# Reading a minibinder's interface with a STAS/SEC14 domain-containing protein

The starting design was a 66-residue minibinder that laid two helices and their connecting loop against a largely helical target, a STAS/SEC14 domain-containing protein from Spirosomataceae.

Target sequence: MNSSLSALFHEAERLDNRSLDALIANILSLRIQRETPDNQKKEAFLLKKINKSLSIDQIERFKVLNQKRLDETISAEEYAELLILLDKIEKLNVSRLKYLTSLARLRQVTVRELMKQLGISGSLNG

Starting binder: PPLTPSQEIEERREKAMPKHLGIFLRILLYGDPDNPGEEVPELSPEEVKDSVEAAAEALRYWNKPV

The two are predicted to dock like this:
Amino acid sequence: MNSSLSALFHEAERLDNRSLDALIANILSLRIQRETPDNQKKEAFLLKKINKSLSIDQIERFKVLNQKRLDETISAEEYAELLILLDKIEKLNVSRLKYLTSLARLRQVTVRELMKQLGISGSLNG
Amino acid sequence: PPLTPSQEIEERREKAMPKHLGIFLRILLYGDPDNPGEEVPELSPEEVKDSVEAAAEALRYWNKPV
């Protein structure tokens, strides 16, 4: 218990029961106030980060370059560009995992349960 | 002989899943190093295993469009 918290606890010990009950109620209200509007902003931020994707142009460029790699027609310059895009995709996915973990903590659920809530699942893609 | 561009990408893809899961596991157990004030809950071994399996599913889901 740090010195500021210890001092608060000692002052609380001096309260009669009515005053202590009032303090508890006020602390709970403060805790609820901190969570409600701030949590909404945190949730929106985390959801935005989890759902972030490359631009449509970047995705199309990646598909073109990857097909050229498979067709063995990719130039040295195109291959360098493909590696840059692949690096961006990999960094995005690691970032998504980080924010997924943070949102799971905020909602007090497991990562697996959060994936169900967000629709991130191994559904068949037929 | 040196790898071709296609062989390099395939090797990179084969290594990506274990690499990303390792980064995830570190964040899961010890927190994000870029956010050192974040409290990290204690997880049971079963919860850790389930979280890693879930992360692998998420990575496969996100990699499907590309």

Helix 1 ran from the target's Arg69 and Tyr79, past Leu86 and Glu90, to Val94 and Leu97. The loop passed the target's Lys98 and Arg105, and helix 2 lay against its Asn93, Leu97, Arg112, Met115 and Ile120.

Every structure and every verdict on binding came from a computed prediction of the interface, not from measurement. At each step a script made replacements in the template, meaning the best binder so far, and the variant was compared with that template.

## The middle of the interface

Step 1 introduced Arg12→Asn + Trp62→Asp, and the complex was predicted to hold far less tightly than the template's. The binder's Arg12 had rested on the target's Leu86 and formed a salt bridge with Glu90, while Trp62 had covered the target's Asn93, Arg96, Leu97 and Ile120. The variant could not be placed reliably, so its contacts were unknown. Shortening two large interface side chains probably cost too much contact, but their shares could not be separated.

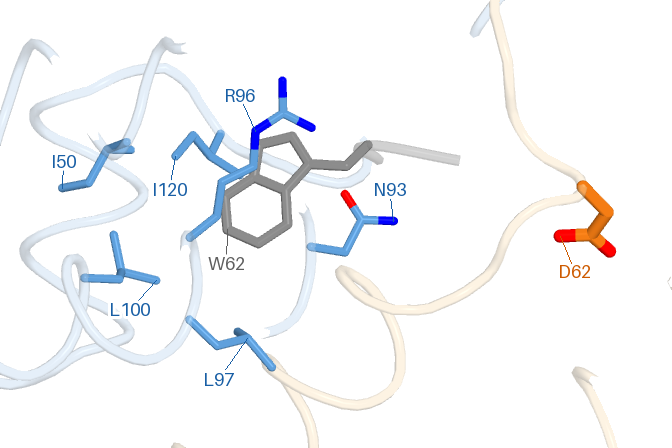
Trp62→Asp, with the variant laid onto the earlier design's pose near the target's Asn93, Arg96, Leu97 and Ile120; in close-ups the old side chain is gray, the new one orange and the target's residues blue. In every panel, a dashed line is a polar contact in that particular model; a bond that most other predictions lack is treated as absent in the text.

In step 2, the predicted outcome of His20→Gln + Val48→Ile was an improvement. His20 had leaned on the target's Glu90 and Val94. Glutamine kept the Val94 contact and added a hydrogen bond to the backbone of Glu90, a task suited to its flexible amide. Nearby, the binder's Ile9 reached the target's Leu82 and Arg12 paired with Asp87, although Ser6 lost a bond to the backbone of Arg69. Position 48 had no lasting target contact in either form, but an indirect contribution remained possible. This variant became the template.

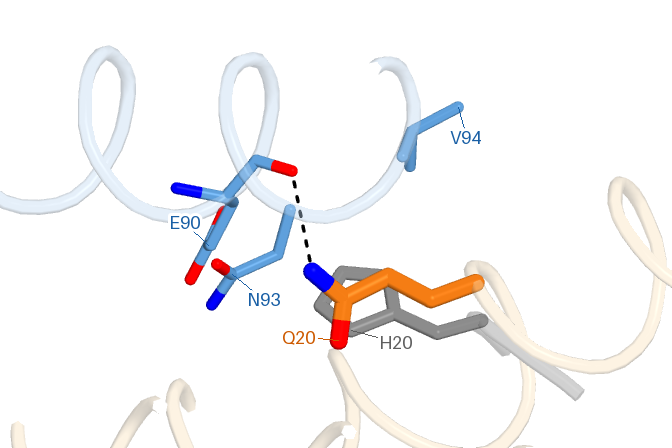
His20→Gln beside the target's Glu90, Asn93 and Val94.

## The start of helix 1 and the loop

Under Ser6→Gln + Glu38→Tyr + Ala58→Val, in step 3, predicted binding was much worse. Gln6 kept one hydrogen bond to the target's Arg69, but the one made by the binder's backbone disappeared. Tyr38 lay against the target's Lys98, giving up glutamate's salt bridge with Arg105. Val58 touched the target's Leu97 and Leu100 as well as Met115, which alanine had already reached. The extra nonpolar contact may have been crowding, or may have been outweighed by the lost polar bonds.

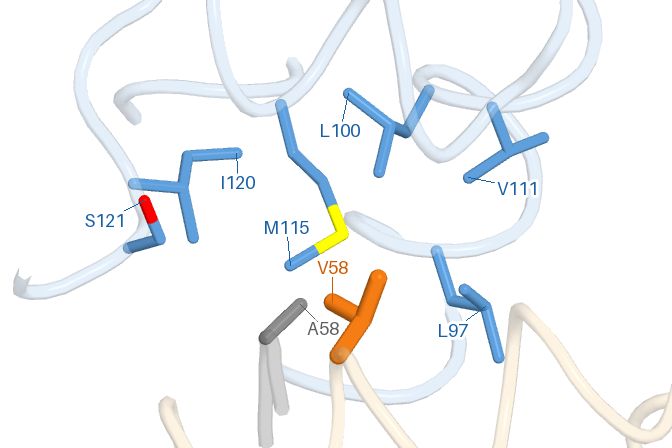
Ala58→Val among the target's Leu97, Leu100, Val111 and Met115.

The binder bearing Ile9→Glu + Glu38→His + Tyr61→Val, in step 4, was predicted to underperform the template. Ile9 had nestled among the target's Arg69, Tyr79, Leu82, Leu83 and Leu86, and glutamate kept only Arg69. A carboxylate is costly to bury among leucines, which plausibly explained the retreat. His38 lost the bridge to the target's Arg105, and Val61 merely grazed the area around Ser121, where tyrosine had lain against both that residue and Ile120. Any of the three could have contributed.

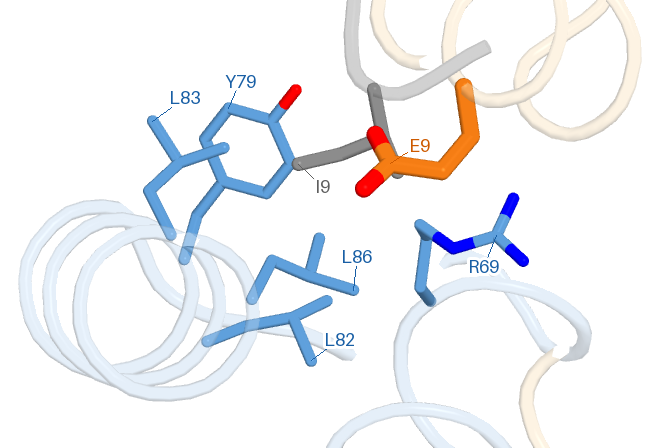
Ile9→Glu with the target's Arg69, Tyr79, Leu82, Leu83 and Leu86.

Step 5 made Pro5→Glu + Glu8→Lys + Leu28→Phe, and the modelled complex was weaker than the template's. Glu5 still lay on the target's Tyr79, as proline had, but Lys8 lost the hydrogen bond to that tyrosine. Glutamate can accept a bond from a hydroxyl group, whereas charged lysine cannot. Phe28 kept a backbone bond to the target's Arg105 and added contact with Thr101. The missing Tyr79 bond was the most visible cost, though it was not tested alone.

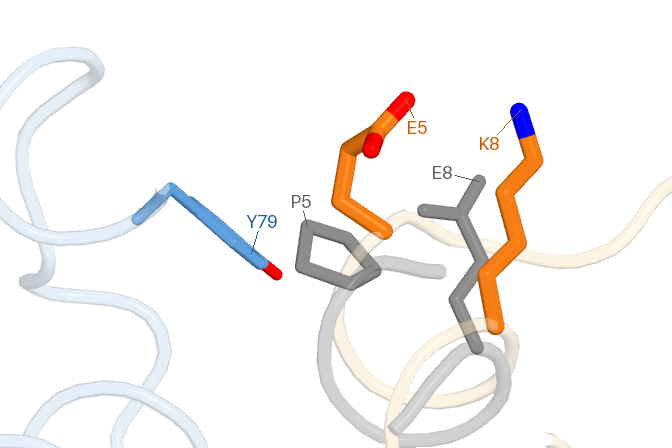
Pro5→Glu + Glu8→Lys next to the target's Tyr79.

## The face of helix 2

For Ala54→Ile + Leu59→Ser, in step 6, the computed outcome was a large loss. Ala54 had sat against the target's Val111 and Arg112, and Leu59 against its Asn93 and Leu97. No trustworthy arrangement emerged for the variant. Isoleucine may have overfilled a tight space, serine may have left a nonpolar surface uncovered, or both.

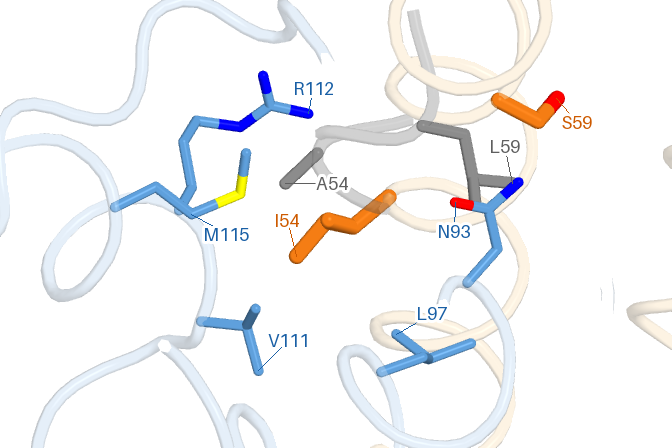
Ala54→Ile + Leu59→Ser with the target's Asn93, Leu97, Val111 and Arg112.

Under Ala55→Gly alone, in step 7, predicted binding was essentially unaffected. Alanine had only brushed the target's Leu97 and Met115, and glycine still brushed Leu97. The methyl group evidently contributed little. A new salt bridge between the binder's Asp34 and the target's Lys98 brought no net gain, and the template stayed.

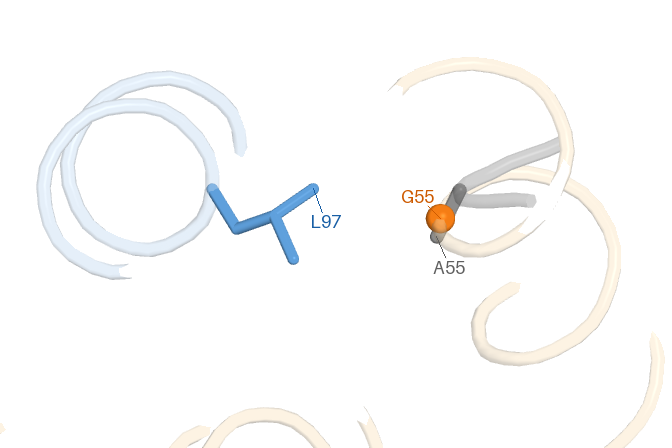
Ala55→Gly near the target's Leu97.

In step 8, the binder bearing Trp62→Lys was predicted to perform like the template, which was retained. This was surprising, because tryptophan's broad contact vanished and lysine placed a positive charge near the target's Arg96. New contacts elsewhere may have compensated: the binder's Pro5 met the target's Ile74, Gln20 bonded to Asn93, and Leu28 met Thr101. Others were lost, however, so the contacts did not fully explain the tie. It did suggest that losing the ring was not, by itself, enough to explain step 1.

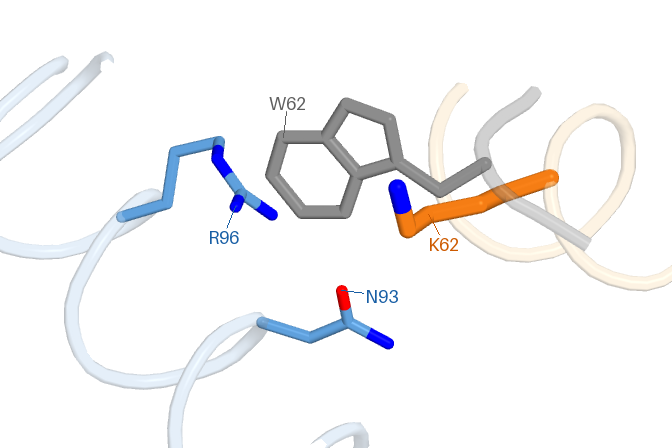
Trp62→Lys near the target's Asn93 and Arg96, with the old binder laid onto the new pose.

Step 9 combined Glu8→Gln + Lys49→Arg + Ser51→Glu, and the complex was predicted to be tighter than the template's. Gln8 preserved the hydrogen bond to the target's Tyr79, and position 49 stayed clear of the target. Ser51 had made no consistent contact, but the longer glutamate lay against the target's Thr110 and Val111 and bonded to the backbone of Val111 and Arg112. Backbone NH groups at the start of a helix lack their usual partners and welcome a carboxylate. This made Glu51 the likeliest contributor, though it was not isolated. All three replacements were carried forward.

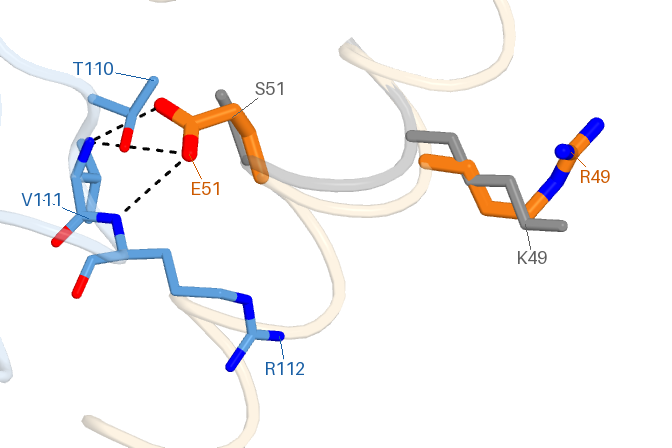
Ser51→Glu and Lys49→Arg, shown with the target's Thr110, Val111 and Arg112.

## Polar positions along the binder

In step 10, the predicted outcome of Glu10→Lys was an improvement. Glutamate had formed a salt bridge with the target's Arg69, which lysine hardly touched. Meanwhile the binder's Ser6 regained its bond to the backbone of Arg69, and Arg13 no longer sat close to that like charge. Releasing Arg69 may have let this end of the helix settle better. Exposed salt bridges often add little, because water solvates both partners well. Lys10 joined the template.

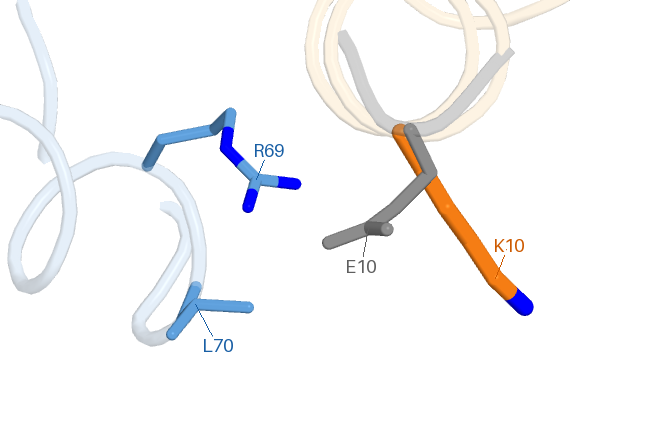
Glu10→Lys beside the target's Arg69 and Leu70.

Under Ser6→Lys + Asp34→Phe + Glu57→Lys, in step 11, modelled binding was far worse. Ser6 had held the target's Arg69 through several hydrogen bonds, and lysine kept only a glancing contact. Phe34 lost the salt bridge to the target's Lys98, and Lys57 lost the one to Arg112. Ile9 also slipped off the target's Leu82 and Leu83. Three basic target residues lost partners at once while the binder grew more positive, a plausible combined cause.

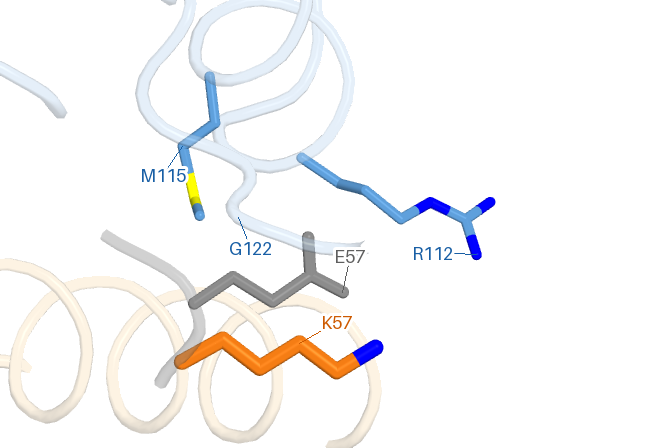
Glu57→Lys with the target's Arg112, Met115 and Gly122.

The binder bearing Gln20→Ser + Pro65→Asp, in step 12, was predicted to match the template and was not adopted. Serine lost the bond to the backbone of the target's Glu90 and only skimmed Val94. Position 65 remained at the fringe, near the target's Ile59 and Lys63. Unless Asp65 compensated, the Gln20 bond mattered less here than step 2 had suggested.

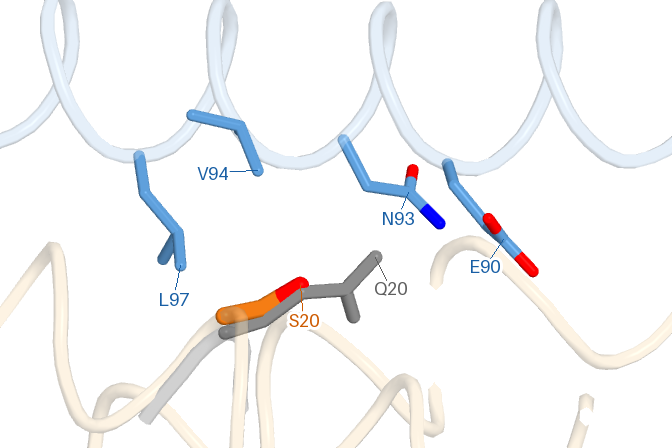
Gln20→Ser near the target's Glu90, Asn93, Val94 and Leu97.

## Helix 2 and the rim

Step 13 made only Ala55→Phe, and the complex was predicted to be much weaker than the template's. Where alanine had just reached the target's Leu97, the ring pressed on Val111. Contacts along helix 1 shifted too: the binder's Phe24 gained the target's Val94 and Lys98, while Ile23 lost Val94 and Arg13 lost the target's Phe62. Since glycine had been tolerated, the likely problem was bulk that disturbed the seating of the helices.

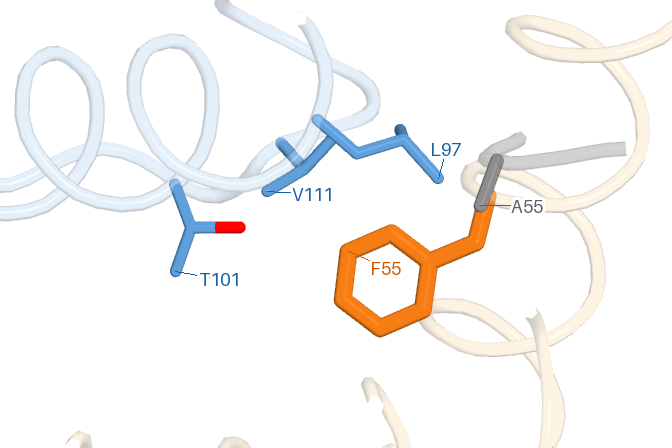
Ala55→Phe among the target's Leu97, Thr101 and Val111.

In step 14, the computed outcome of Glu57→Thr + Trp62→Asp + Val66→Phe was a large loss, with no dependable model of the complex. Glu57 had paired with the target's Arg112, Trp62 had covered the patch around Leu97, and Val66 had rested on the target's Phe62 and Ile89. Both variants carrying Asp62 had now lost a reliable pose, whereas Lys62 was tolerated. A short carboxylate may suit this partly nonpolar patch less than a long, flexible chain, but aspartate was never tried alone.

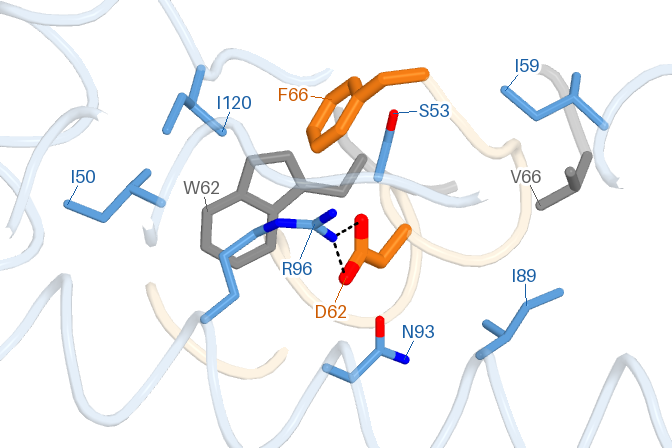
Trp62→Asp + Val66→Phe with the target's Ile59, Ile89, Asn93, Arg96 and Ile120.

Under Pro5→Tyr + Glu38→Val, in step 15, predicted binding was worse. Tyr5 touched the target's Ile74 as well as Tyr79, but lost the backbone hydrogen bond to Tyr79, and neighbouring Ser6 loosened its hold on Arg69. Val38 still touched the target's Arg105 but could not pair with its charge. The added ring apparently did not make up for these losses.

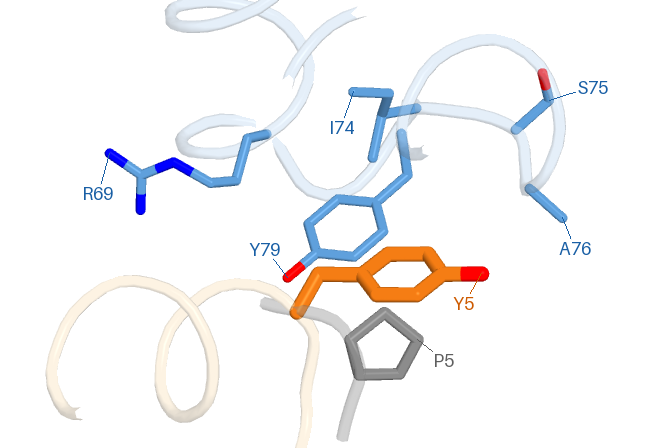
Pro5→Tyr near the target's Arg69, Ile74 and Tyr79.

The binder bearing Gln20→Ser + Asp50→Glu + Tyr61→Lys, in step 16, was predicted to fall far short of the template. Ser20 again lost the bond to the target's Glu90. Glu50 kept the salt bridge to Arg112 but not aspartate's close packing. Lys61 still touched the target's Ile120 and added a bond to the backbone of Ser121, while distant backbone bonds from the binder's Pro5 and Ser6 disappeared. Ser20 had been tolerated in step 12, so suspicion fell on the other replacements or the combination. The local contacts did not explain so large a drop.

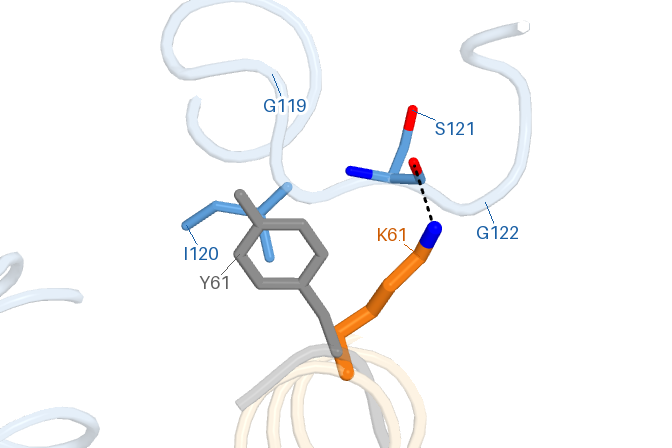
Tyr61→Lys beside the target's Gly119, Ile120, Ser121 and Gly122.

## The interface as a whole

The best design was the template from step 10, carrying Glu8→Gln + Glu10→Lys + His20→Gln + Val48→Ile + Lys49→Arg + Ser51→Glu. It was predicted to bind far better than the starting design, with a confidently modelled interface.

Final binder: PPLTPSQQIKERREKAMPKQLGIFLRILLYGDPDNPGEEVPELSPEEIRDEVEAAAEALRYWNKPV

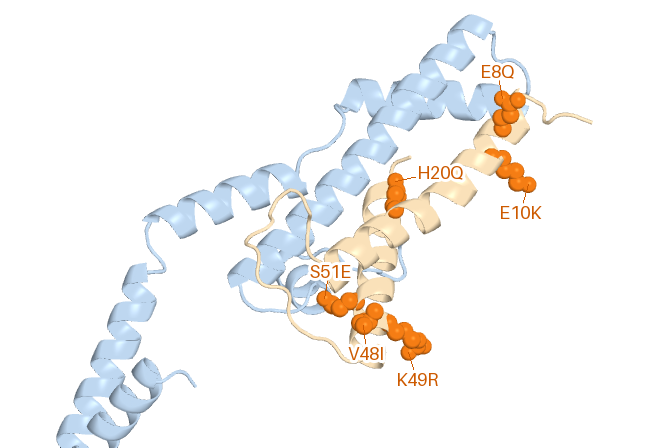
The final complex, with the target pale blue, the binder pale orange and the side chains that differ from the start as orange spheres.

The predictions favored a nonpolar interface bordered by well-placed polar groups, although most of the evidence came from combined replacements. On helix 1, the favored design had Ile9 in the target's leucine patch, Pro5 and a hydrogen-bond acceptor at position 8 against Tyr79, a small Ser6 at Arg69, and Arg12 reaching Asp87 and Glu90. Lysine was preferred to glutamate at position 10, while position 20 appeared more forgiving.

Farther along, the predictions favored acidic binder residues at 38, 50 and 57 facing the target's Arg105 and Arg112, and Glu51 against the backbone of Val111 and Arg112. They favored keeping positions 54, 55 and 58 small, Leu59 on the target's Leu97 and Tyr61 on Ile120, with tryptophan or lysine at 62. The clearest thing to avoid was bulk at position 55. More tentatively, the predictions argued against charge at 9, aspartate at 62, and trading the rim's hydrogen bonds and acidic partners for larger side chains that merely touched more of the target.